Student: The target is a VOC domain-containing protein from Streptosporangium, and the binder is a nanobody of 116 residues. What kind of protein is the target, and where does the nanobody sit on it?
Target sequence: MSILRTYARLWVDDLDQALPLLRKLVGREPDIRFAFDNVKAAAIGHFLVIEVPLEERAQYPASATVVVSDLDELTRQLAAHGGRITVPEAKSEVSRFLYARHVDGAEIEYVEWTPDLVQRIIG
Starting nanobody sequence: QVQLVESGGGLVRTGGSLRLSCAASGSLSDSYSFKWYRQAPGLQREWIATIWSSDYITYASSVEGRFTGSRENEETVYLYLNNLEPEDTAVYYCEVAQYGSSERYWGQGTQVTVSS

Predicted complex (target, then binder):
């Protein structure tokens, strides 16, 4: 099991207005645009940019989104190290994902992409 | 399509309690979150709670400690409103969102009125 990518989450009022700076800093276009919970998001470089009004951001306590090669093994390692799943596994067309709280209180979204998406974004 | 019906609103005195319900039509998977919002006349809609699972609920600071969410099953959630104040007077709305989708579904709301 390996970590394929770690995304820092950026909360913004308007996704399209936030992206120009990130394109400049990262030097490339977003890898993917998608829905995240009932909101729009984009992955660019190692940022996950999420369009959520300021007043509503407290509902999303996870600090990062971490893409792993094997979500089942990730789950076993969490349990072995005192972590727990806070939001049960769900699926999208290109991923399996869950939310977890580590023993020390860190809250992370863990994602396993389909092989095709891994190839397209990671190579 | 998902349809939502909120219920349980009413008139209550300051310091009173109510239980709001939100029932979704059809069978939903556990990949849906339920969210509670409220809107007083002339004000913007305010997010108050997100019920991610039976074990994980996030609250706005304005209601934390007074309101408690719960999830009965994939289709039904509750919001327990305690120690109500006149400032809690609003129409309370339920929203359902799928974790991997931008689609949103809303109910028509249930009125809560808190008298002094």
């Amino acid at each position: 099991m390996s970590i394929l990518r770690t995304y820092a989450r950026l909360w913004v009022d308007d996704l399209d207005q936030a992206l120009p700076l990130l394109r400049k800093l990262v030097g490339r276009e977003p890898d993917i645009r998608f829905a995240f919970d009932n909101v729009k998001a984009a992955a660019i470089g190692h940022f996950l940019v999420i369009e959520v009004p300021l007043e509503e951001r407290a509902q999303y306590p996870a600090s990062a989104t971490v893409v792993v090669s094997d979500l089942d093994e990730l789950t076993r390692q969490l349990a072995a190290h005192g972590g727990r799943i806070t939001v049960p596994e769900a699926k999208s067309e290109v991923s399996r994902f869950l939310y977890a709280r580590h023993v020390d209180g860190a809250e992370i979204e863990y994602v396993e992409w389909t092989p095709d998406l891994v190839q397209r974004i990671i190579g | 399509q998902v349809q939502l019906v909120e219920s349980g609103g009413g008139l209550v005195r300051t310091g009173g309690s109510l239980r709001l319900s939100c029932a979704a039509s059809g069978s939903l998977s556990d990949s849906y979150s339920f969210k509670w919002y409220r809107q007083a006349p002339g004000l913007q809609r305010e997010w108050i709670a997100t019920i991610w699972s039976s074990d994980y609920i996030t609250y706005a600071s304005s209601v934390e400690g007074r309101f408690t969410g719960s999830r009965e099953n994939e289709e039904t959630v509750y919001l327990y409103l305690n120690n109500l104040e006149p400032e809690d007077t609003a129409v309370y709305y339920c929203e359902v969102a799928q974790y991997g989708s931008s689609e949103r579904y809303w109910g028509q709301g249930t009125q809560v009125t808190v008298s002094s």

Tutor: VOC stands for vicinal oxygen chelate, a fold found in many metal-dependent enzymes. The site mixes two characters. One part is acidic and polar: the target's Asp37, Asn38, Glu56, Gln59 and, nearby, Glu107. The other is mostly hydrophobic: Phe36, Val87, Pro88, Ala90 and Phe97. In the starting model, the binder's Lys35 forms a salt bridge with target Asp37, while its Trp52, Tyr56 and Tyr99 cover the hydrophobic part. Both chains are numbered sequentially, so the binder's numbers aren't a standard antibody scheme. Structures and outcomes alike are computed from modelled interfaces, not measured by experiment.

Student: The first variant makes three swaps in the starting design. What's the verdict on Lys35 to Val, Trp52 to His and Glu95 to Gln?

Tutor: Unfavourable, with much weaker predicted binding. In the parent, Lys35 in CDR1 pairs with target Asp37 and hydrogen-bonds to Gln59 and Tyr60. Trp52 in CDR2 packs on Val87, and Glu95 in CDR3 hydrogen-bonds to Asn38. The model can't place the variant reliably, so its new contacts are unknown. Val has no charge to offer Asp37, which probably hurts, but three swaps came together and the blame can't be divided. The starting design remains the parent.

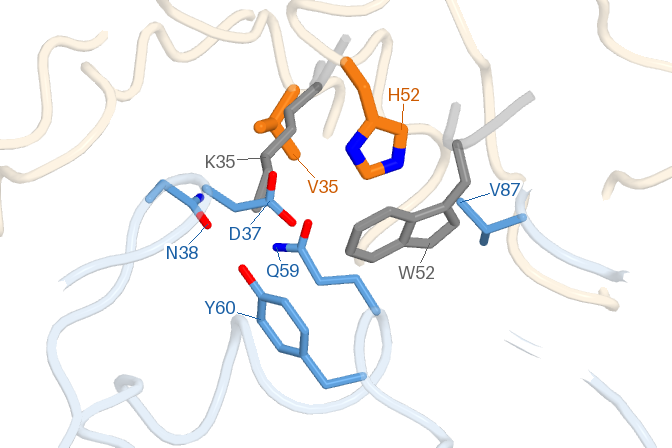
Lys35 to Val and Trp52 to His, with the old side chain in gray, the new one in orange and target residues Asp37, Asn38, Gln59, Tyr60 and Val87 in blue. In every panel, a dashed line is a polar contact in that particular model; only those that persist from model to model count as bonds in the text.

Student: Describe the change in predicted affinity resulting from Thr58 to Arg.

Tutor: Predicted affinity rises. Thr58, in CDR2, hardly meets the target's Gln59. Arg58 packs on Gln59 and Pro61, and its side chain hydrogen-bonds to the backbone of the target's Ala58. The likely reason is reach: Arg is longer and keeps a polar end. CDR3 also settles differently, with Gly100 now pairing backbone to backbone with target Ala35. This was the only swap, so the gain belongs to it. Arg58 is carried forward in the new parent.

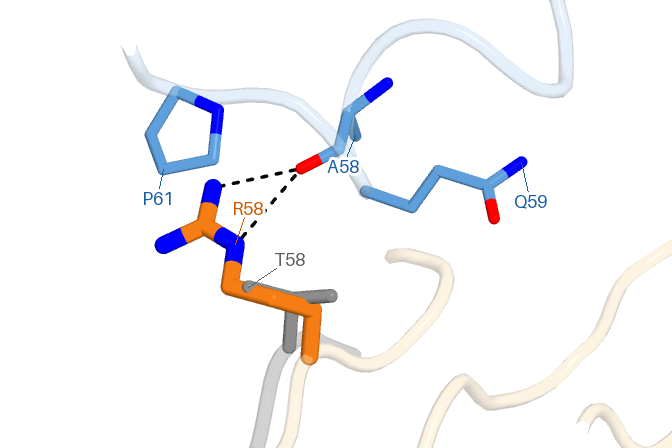
Thr58 to Arg, beside target residues Ala58, Gln59 and Pro61.

Student: Asp30 to Ser, Ser31 to Asn and Gln98 to Asp, all together: keep or toss, binding-wise?

Tutor: Toss; predicted binding worsens. Position 30 has no steady target contact before or after. Asn31, in CDR1, actually gains: it packs on Ala90 and its side chain hydrogen-bonds to the backbone of Lys91. The losses are in CDR3, where residue 98's backbone gives up its hydrogen bonds to Asp37 and Asn38. Glu95 and Ala97 also lose Asn38. An acidic Asp98 beside the target's acidic Asp37 is a plausible cause, though not an isolated one. The parent stays.

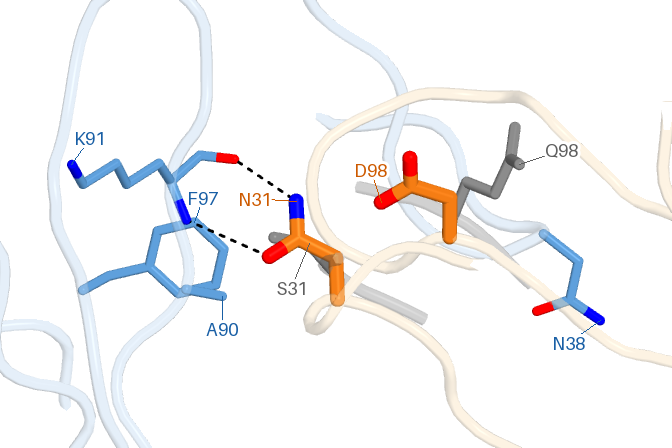
Gln98 to Asp and Ser31 to Asn, with target residues Asn38, Ala90, Lys91 and Phe97.

Student: Give me a call on Ser31 to Asn, Tyr32 to Ser and Gln98 to Asp: keep, cut, or indifferent?

Tutor: Cut; predicted binding worsens by a wide margin. There is no dependable model of this complex, so we can only say what was at stake. Tyr32 has no steady target contact in the parent, whereas Gln98 holds Asp37 and Asn38 through its backbone. Asp98 again brings a negative charge towards Asp37, which may contribute. The parent is unchanged.

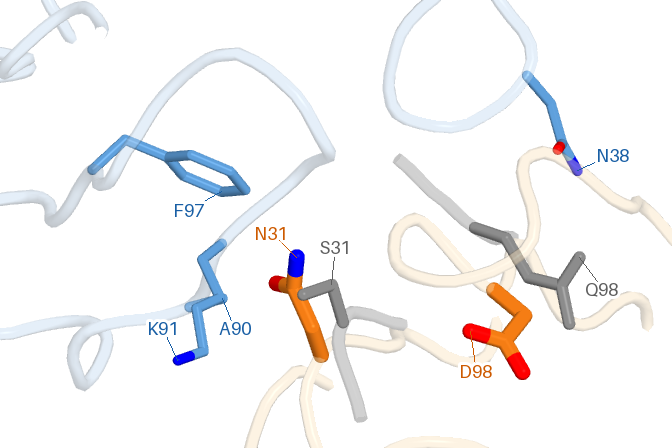
Ser31 to Asn and Gln98 to Asp, laid onto the earlier design's pose, with target residues Asn38, Ala90, Lys91 and Phe97.

Student: What's the verdict on Arg58 to Tyr with Ala97 to Leu? Tyr seems a natural interface residue.

Tutor: Unfavourable, with weaker predicted binding. Tyr58 does find contacts: it packs on the target's Ala58, Gln59 and Pro61 and hydrogen-bonds to Arg101. But Leu97, in CDR3, has no steady contact, where Ala97 packed on Asp37 and Asn38. The pose shifts too, and Ser33 loses its hydrogen bond to Asp37. Perhaps the bulkier Leu fits poorly there, but the pair can't be separated. Arg58 and Ala97 stay.

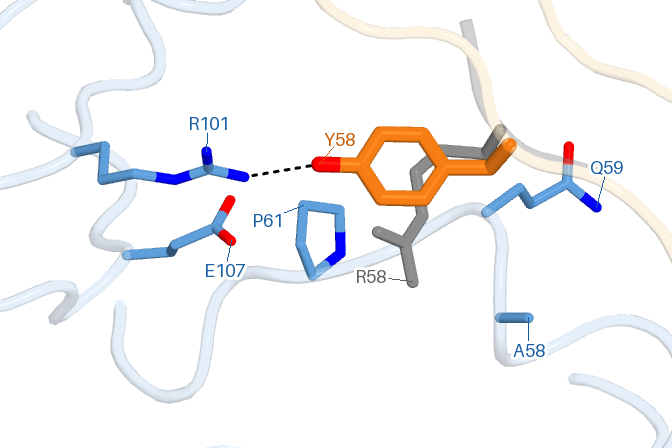
Arg58 to Tyr, with target residues Ala58, Gln59, Pro61, Arg101 and Glu107.

Student: Describe the change in predicted affinity resulting from Ser53 to Tyr plus Arg58 to Tyr.

Tutor: Predicted affinity falls. Both new side chains touch the target, Tyr53 on Pro88 and Tyr58 on Ala58, Gln59 and Pro61. Meanwhile their CDR2 neighbour Tyr56 loses its packing on Val87 and its hydrogen bond to Glu107. Two added aromatics may be crowding out a useful one. The parent holds.

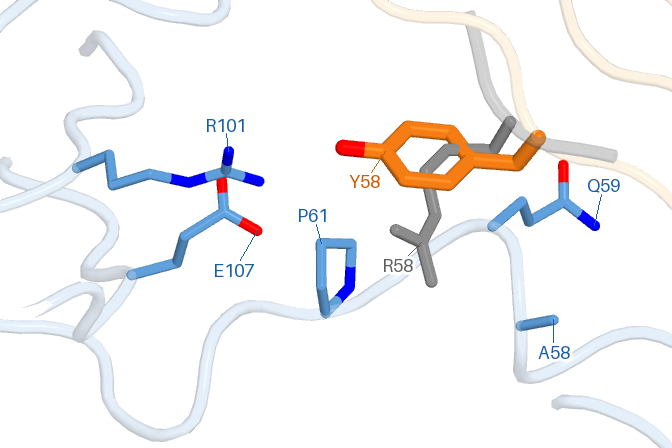
Arg58 to Tyr, with target residues Ala58, Gln59, Pro61, Arg101 and Glu107.

Student: Arg58 to Thr, Glu95 to Met and Tyr99 to Phe: keep or toss, binding-wise?

Tutor: Toss; predicted binding worsens. Thr58 still packs on Gln59 and Pro61, and its side chain hydrogen-bonds to the backbone of Gln59. Met95 gives up Glu95's hydrogen bond to Asn38, as expected of a nonpolar side chain. Phe99 remains on the hydrophobic part, trading Phe36 and Ser92 for Val87 and Ala90 while keeping Phe97. The pose also moves, and Gly100 loses its backbone pairing with Ala35. No single swap can be blamed, and the parent stands.

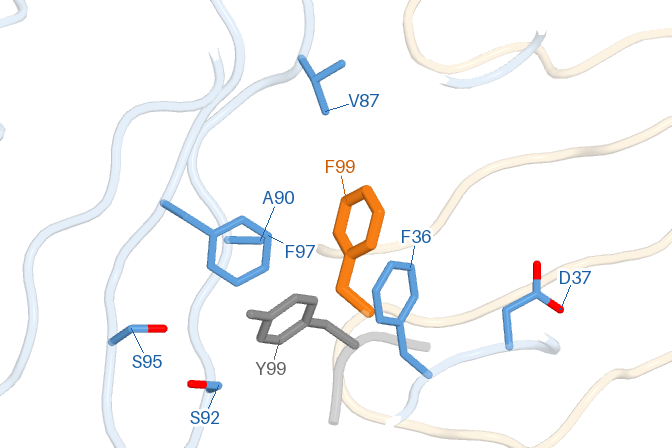
Tyr99 to Phe, with target residues Phe36, Asp37, Val87, Ala90, Ser92, Ser95 and Phe97.

Student: Give me a call on Ser102 to Gly alone: keep, cut, or indifferent?

Tutor: Cut; predicted binding worsens. Residue 102, late in CDR3, only grazes the target either way. The pose shifts, though. Ser33 loses Asp37, Trp47 loses Glu56 and Thr50 loses Gln59, while Tyr37 gains a hydrogen bond to Gln59 and Trp52 packs on Pro88. With gains and losses this mixed, the contacts don't really explain the result. Ser102 stays.

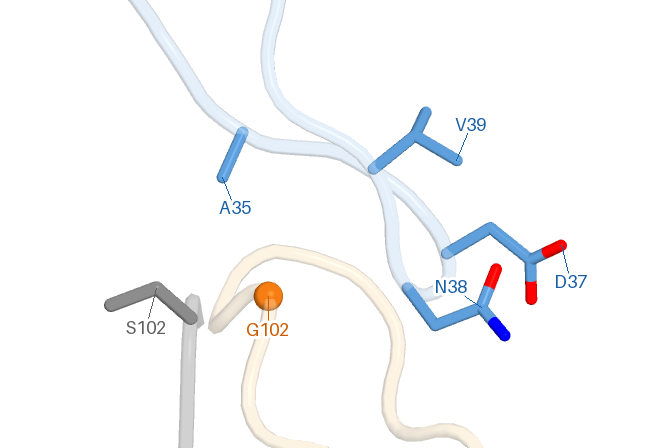
Ser102 to Gly, with target residues Ala35, Asp37, Asn38 and Val39.

Student: What's the verdict on Glu95 to Gly and Val96 to Thr?

Tutor: Unfavourable, with much weaker predicted binding. In the parent, both CDR3 residues hold the target's Asn38, Glu95 with a hydrogen bond and Val96 through its backbone. Gly95 has no side chain to replace the first. That may matter, but the variant has no trustworthy pose and the swaps came as a pair. The parent is unchanged.

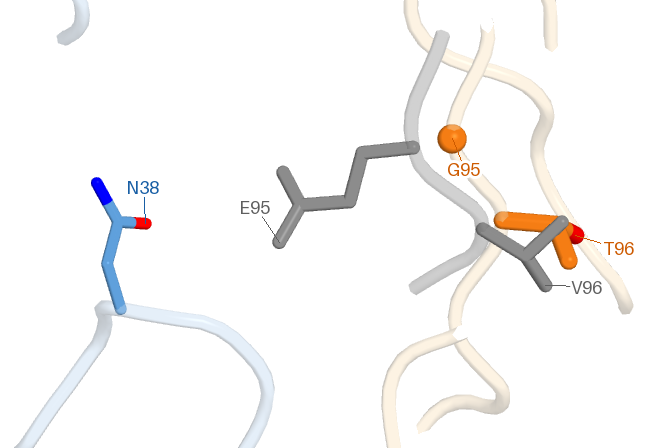
Glu95 to Gly and Val96 to Thr, with target residue Asn38.

Student: Describe the change in predicted affinity resulting from Ser33 to Gly, Gly100 to Glu and Ser101 to Ala.

Tutor: Predicted affinity falls. Gly33 can't keep Ser33's hydrogen bond to Asp37, since it lacks the side chain. Glu100 packs on Ser92 but loses the backbone pairing with Ala35. Ala101 does pack on Asp37 and Asn38, yet Ala97 leaves both of those residues and Tyr99 leaves Phe36. The new contacts apparently don't repay the lost ones, and the three swaps can't be ranked. The parent stays.

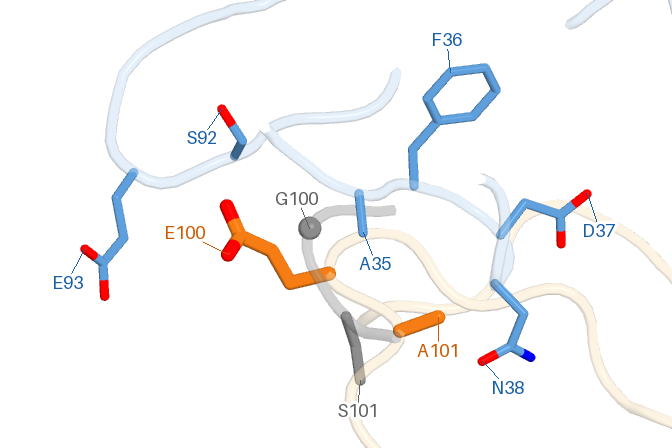
Ser101 to Ala and Gly100 to Glu, with target residues Ala35, Phe36, Asp37, Asn38, Ser92 and Glu93.

Student: Ser31 to Asn returns, now with Phe34 to Met. Keep or toss, binding-wise?

Tutor: Keep; predicted binding improves. The swapped residues don't show why: Asn31 only brushes Ala90 and Lys91, and residue 34 has no steady target contact before or after. The pose shifts so that framework Tyr37 packs on Glu56 and hydrogen-bonds to Glu56 and Gln59. Ser33, Trp47 and Thr50 lose the same contacts they lost with Gly102, so those losses alone don't doom a design. Asn31 and Met34 both go into the new parent, their shares unknown.

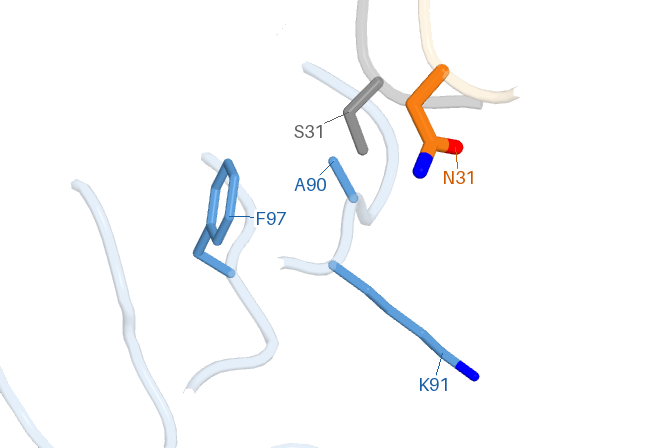
Ser31 to Asn, with target residues Ala90, Lys91 and Phe97.

Student: Give me a call on Lys35 to His, Ser101 to Arg and Arg104 to Asn: keep, cut, or indifferent?

Tutor: Cut; predicted binding worsens by a wide margin. In this parent, Lys35 pairs with the target's Asp37, and Arg104, in CDR3, forms salt bridges with both Asp37 and Glu56. Ser101 pairs with Asp37 backbone to backbone. Again no pose can be trusted. Replacing Arg104 with neutral Asn removes a positive charge from an acidic area, a likely part of the damage, though not a proven one. The parent remains.

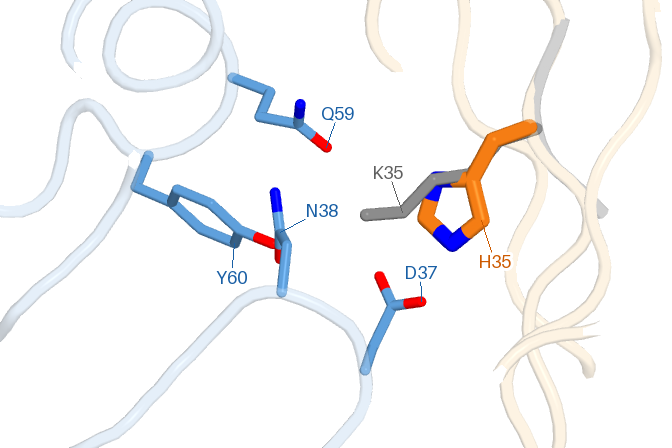
Lys35 to His, laid onto the earlier design's pose, with target residues Asp37, Asn38, Gln59 and Tyr60.

Student: What's the verdict on Tyr99 to Phe, Gly100 to Glu and Ser101 to Gly?

Tutor: Unfavourable, with much weaker predicted binding. Phe99 keeps Ala90 and Phe97 but drops Phe36. Glu100 reaches Ser92 and the backbone of Glu93 with hydrogen bonds, so it isn't idle. Gly101, however, loses the backbone pairing with Asp37, and Tyr37 loses its hydrogen bond to Glu56. New polar contacts seem not to make up for that, though the swaps aren't separable. The parent stands.

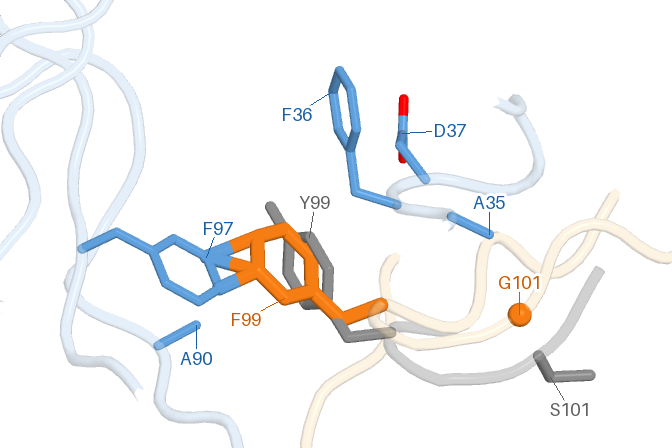
Tyr99 to Phe and Ser101 to Gly, with target residues Ala35, Phe36, Asp37, Ala90 and Phe97.

Student: Describe the change in predicted affinity resulting from Asn31 to Gln, Val96 to Leu and Ser101 to Val.

Tutor: Predicted affinity rises. Gln31 packs on Ala90, and its side chain hydrogen-bonds to the backbone of Lys91, where Asn31 only brushed them. One extra carbon of length may help it reach. Leu96 still just grazes Asp37, and Val101 preserves the backbone pairing with Asp37. Gln31 shows the clearest new contacts, but that doesn't prove it earns the gain. All three swaps are carried into the new parent.

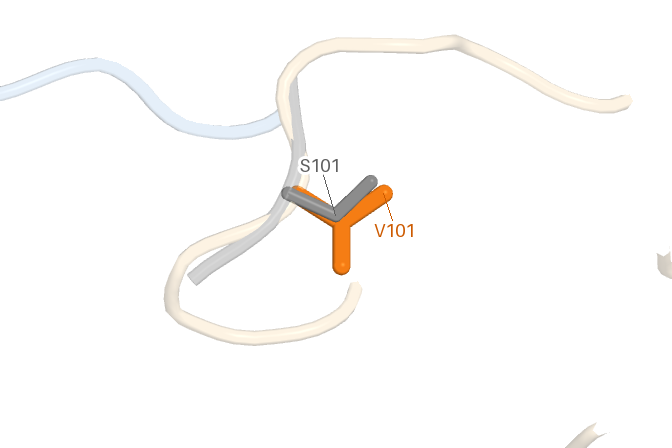
Ser101 to Val, with no target residue close enough to be drawn.

Student: Tyr56 to Gln, Arg58 to Glu and Tyr99 to Ile: keep or toss, binding-wise?

Tutor: Toss; predicted binding worsens by a wide margin. In this parent, Tyr56 packs on Ile85, Thr86 and Pro88, and Tyr99 on Phe36, Ala90 and Phe97. Arg58 forms a salt bridge with Glu107, despite sitting near the like-charged Arg101. Glu58 would reverse that charge and could repel Glu107. The variant has no reliable pose, so this stays an inference, and the two lost aromatics may matter as well. The parent is kept.

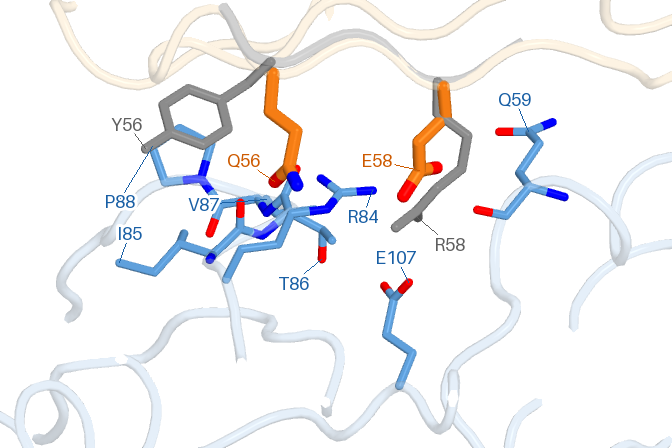
Arg58 to Glu and Tyr56 to Gln, laid onto the earlier design's pose, with target residues Gln59, Arg84, Ile85, Thr86, Val87, Pro88 and Glu107.

Student: Give me a call on Arg58 to Leu by itself: keep, cut, or indifferent?

Tutor: Cut; predicted binding worsens by a wide margin. Leu58 packs on Gln59, but the salt bridge with Glu107, the hydrogen bond to Gln59's backbone and the packing on Pro61 all go. Leu has no charge or polar group to replace them, probably the main reason. Farther off, Tyr37 loses its hydrogen bond to Glu56. As a lone swap, this pins the loss on position 58. Arg58 stays.

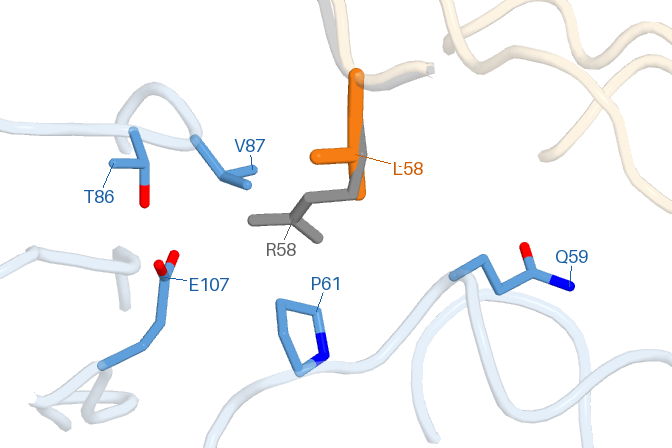
Arg58 to Leu, with target residues Gln59, Pro61, Thr86, Val87 and Glu107.

Student: What's the verdict on Gly100 to Ser with Val101 to Ile?

Tutor: Unfavourable, with weaker predicted binding. Ser100 only grazes Phe36 and Ser92, much as Gly100 grazed Ala35 and Phe36, and Ile101 keeps the backbone pairing with Asp37. The contacts barely change, so they don't explain the drop. The parent stays.

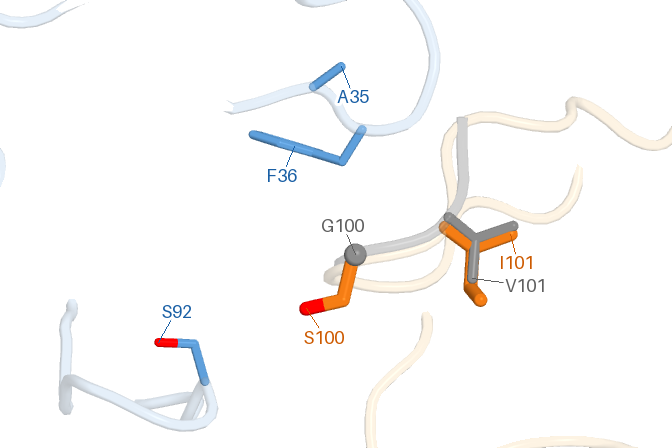
Val101 to Ile and Gly100 to Ser, with target residues Ala35, Phe36 and Ser92.

Student: Which design ends up best overall, and how does it differ from the start?

Tutor: The best is the parent that took in Gln31, Leu96 and Val101. It also carries Met34 and Arg58, and it is predicted to bind far better than the starting design. Whether it really binds is unknown.
Final nanobody sequence: QVQLVESGGGLVRTGGSLRLSCAASGSLSDQYSMKWYRQAPGLQREWIATIWSSDYIRYASSVEGRFTGSRENEETVYLYLNNLEPEDTAVYYCELAQYGVSERYWGQGTQVTVSS

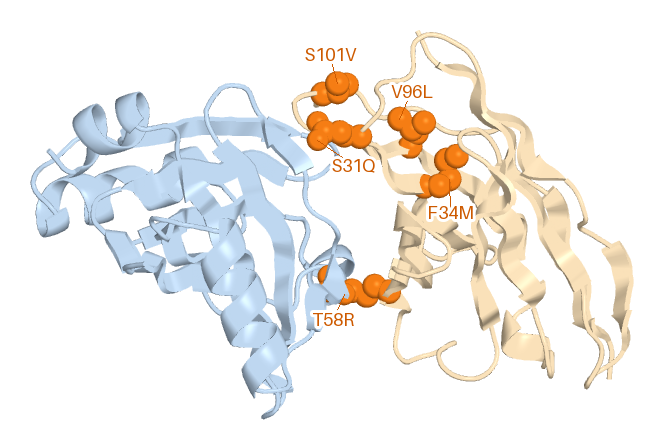
The whole final complex, with the target in pale blue, the binder in pale orange and the side chains that differ from the start as orange spheres.

Student: So what does this target want from a binder?

Tutor: The predictions favor positive charge against the acidic part. Position 58 has the firmest evidence: Arg helps as a lone swap and Leu hurts as one, while Tyr, Thr and Glu appear only in losing combinations. Lys35 and Arg104 face Asp37, and Arg104 also faces Glu56. Variants replacing them fare much worse, always alongside other swaps.

The hydrophobic part suits aromatics: Trp52 on Val87 and Pro88, Tyr56 on Ile85, Thr86 and Pro88, and Tyr99 on Phe36, Ala90 and Phe97. Every variant that alters one of them loses, again in combination. At position 31, a polar side chain long enough to reach Lys91's backbone looks useful, and Gln is the best choice so far.

In CDR3, keep the backbone pairing of residue 101 with Asp37; Val allows it. Small Gly100 is favored, since Glu and Ser both appear only in losing variants. Avoid Asp at 98, near Asp37, and be wary of changing Glu95: Gln, Met and Gly all come with losses, even though Glu95 ends up close to Asp37, a like charge. That remains a puzzle, and testing these swaps one at a time would be the way to settle it.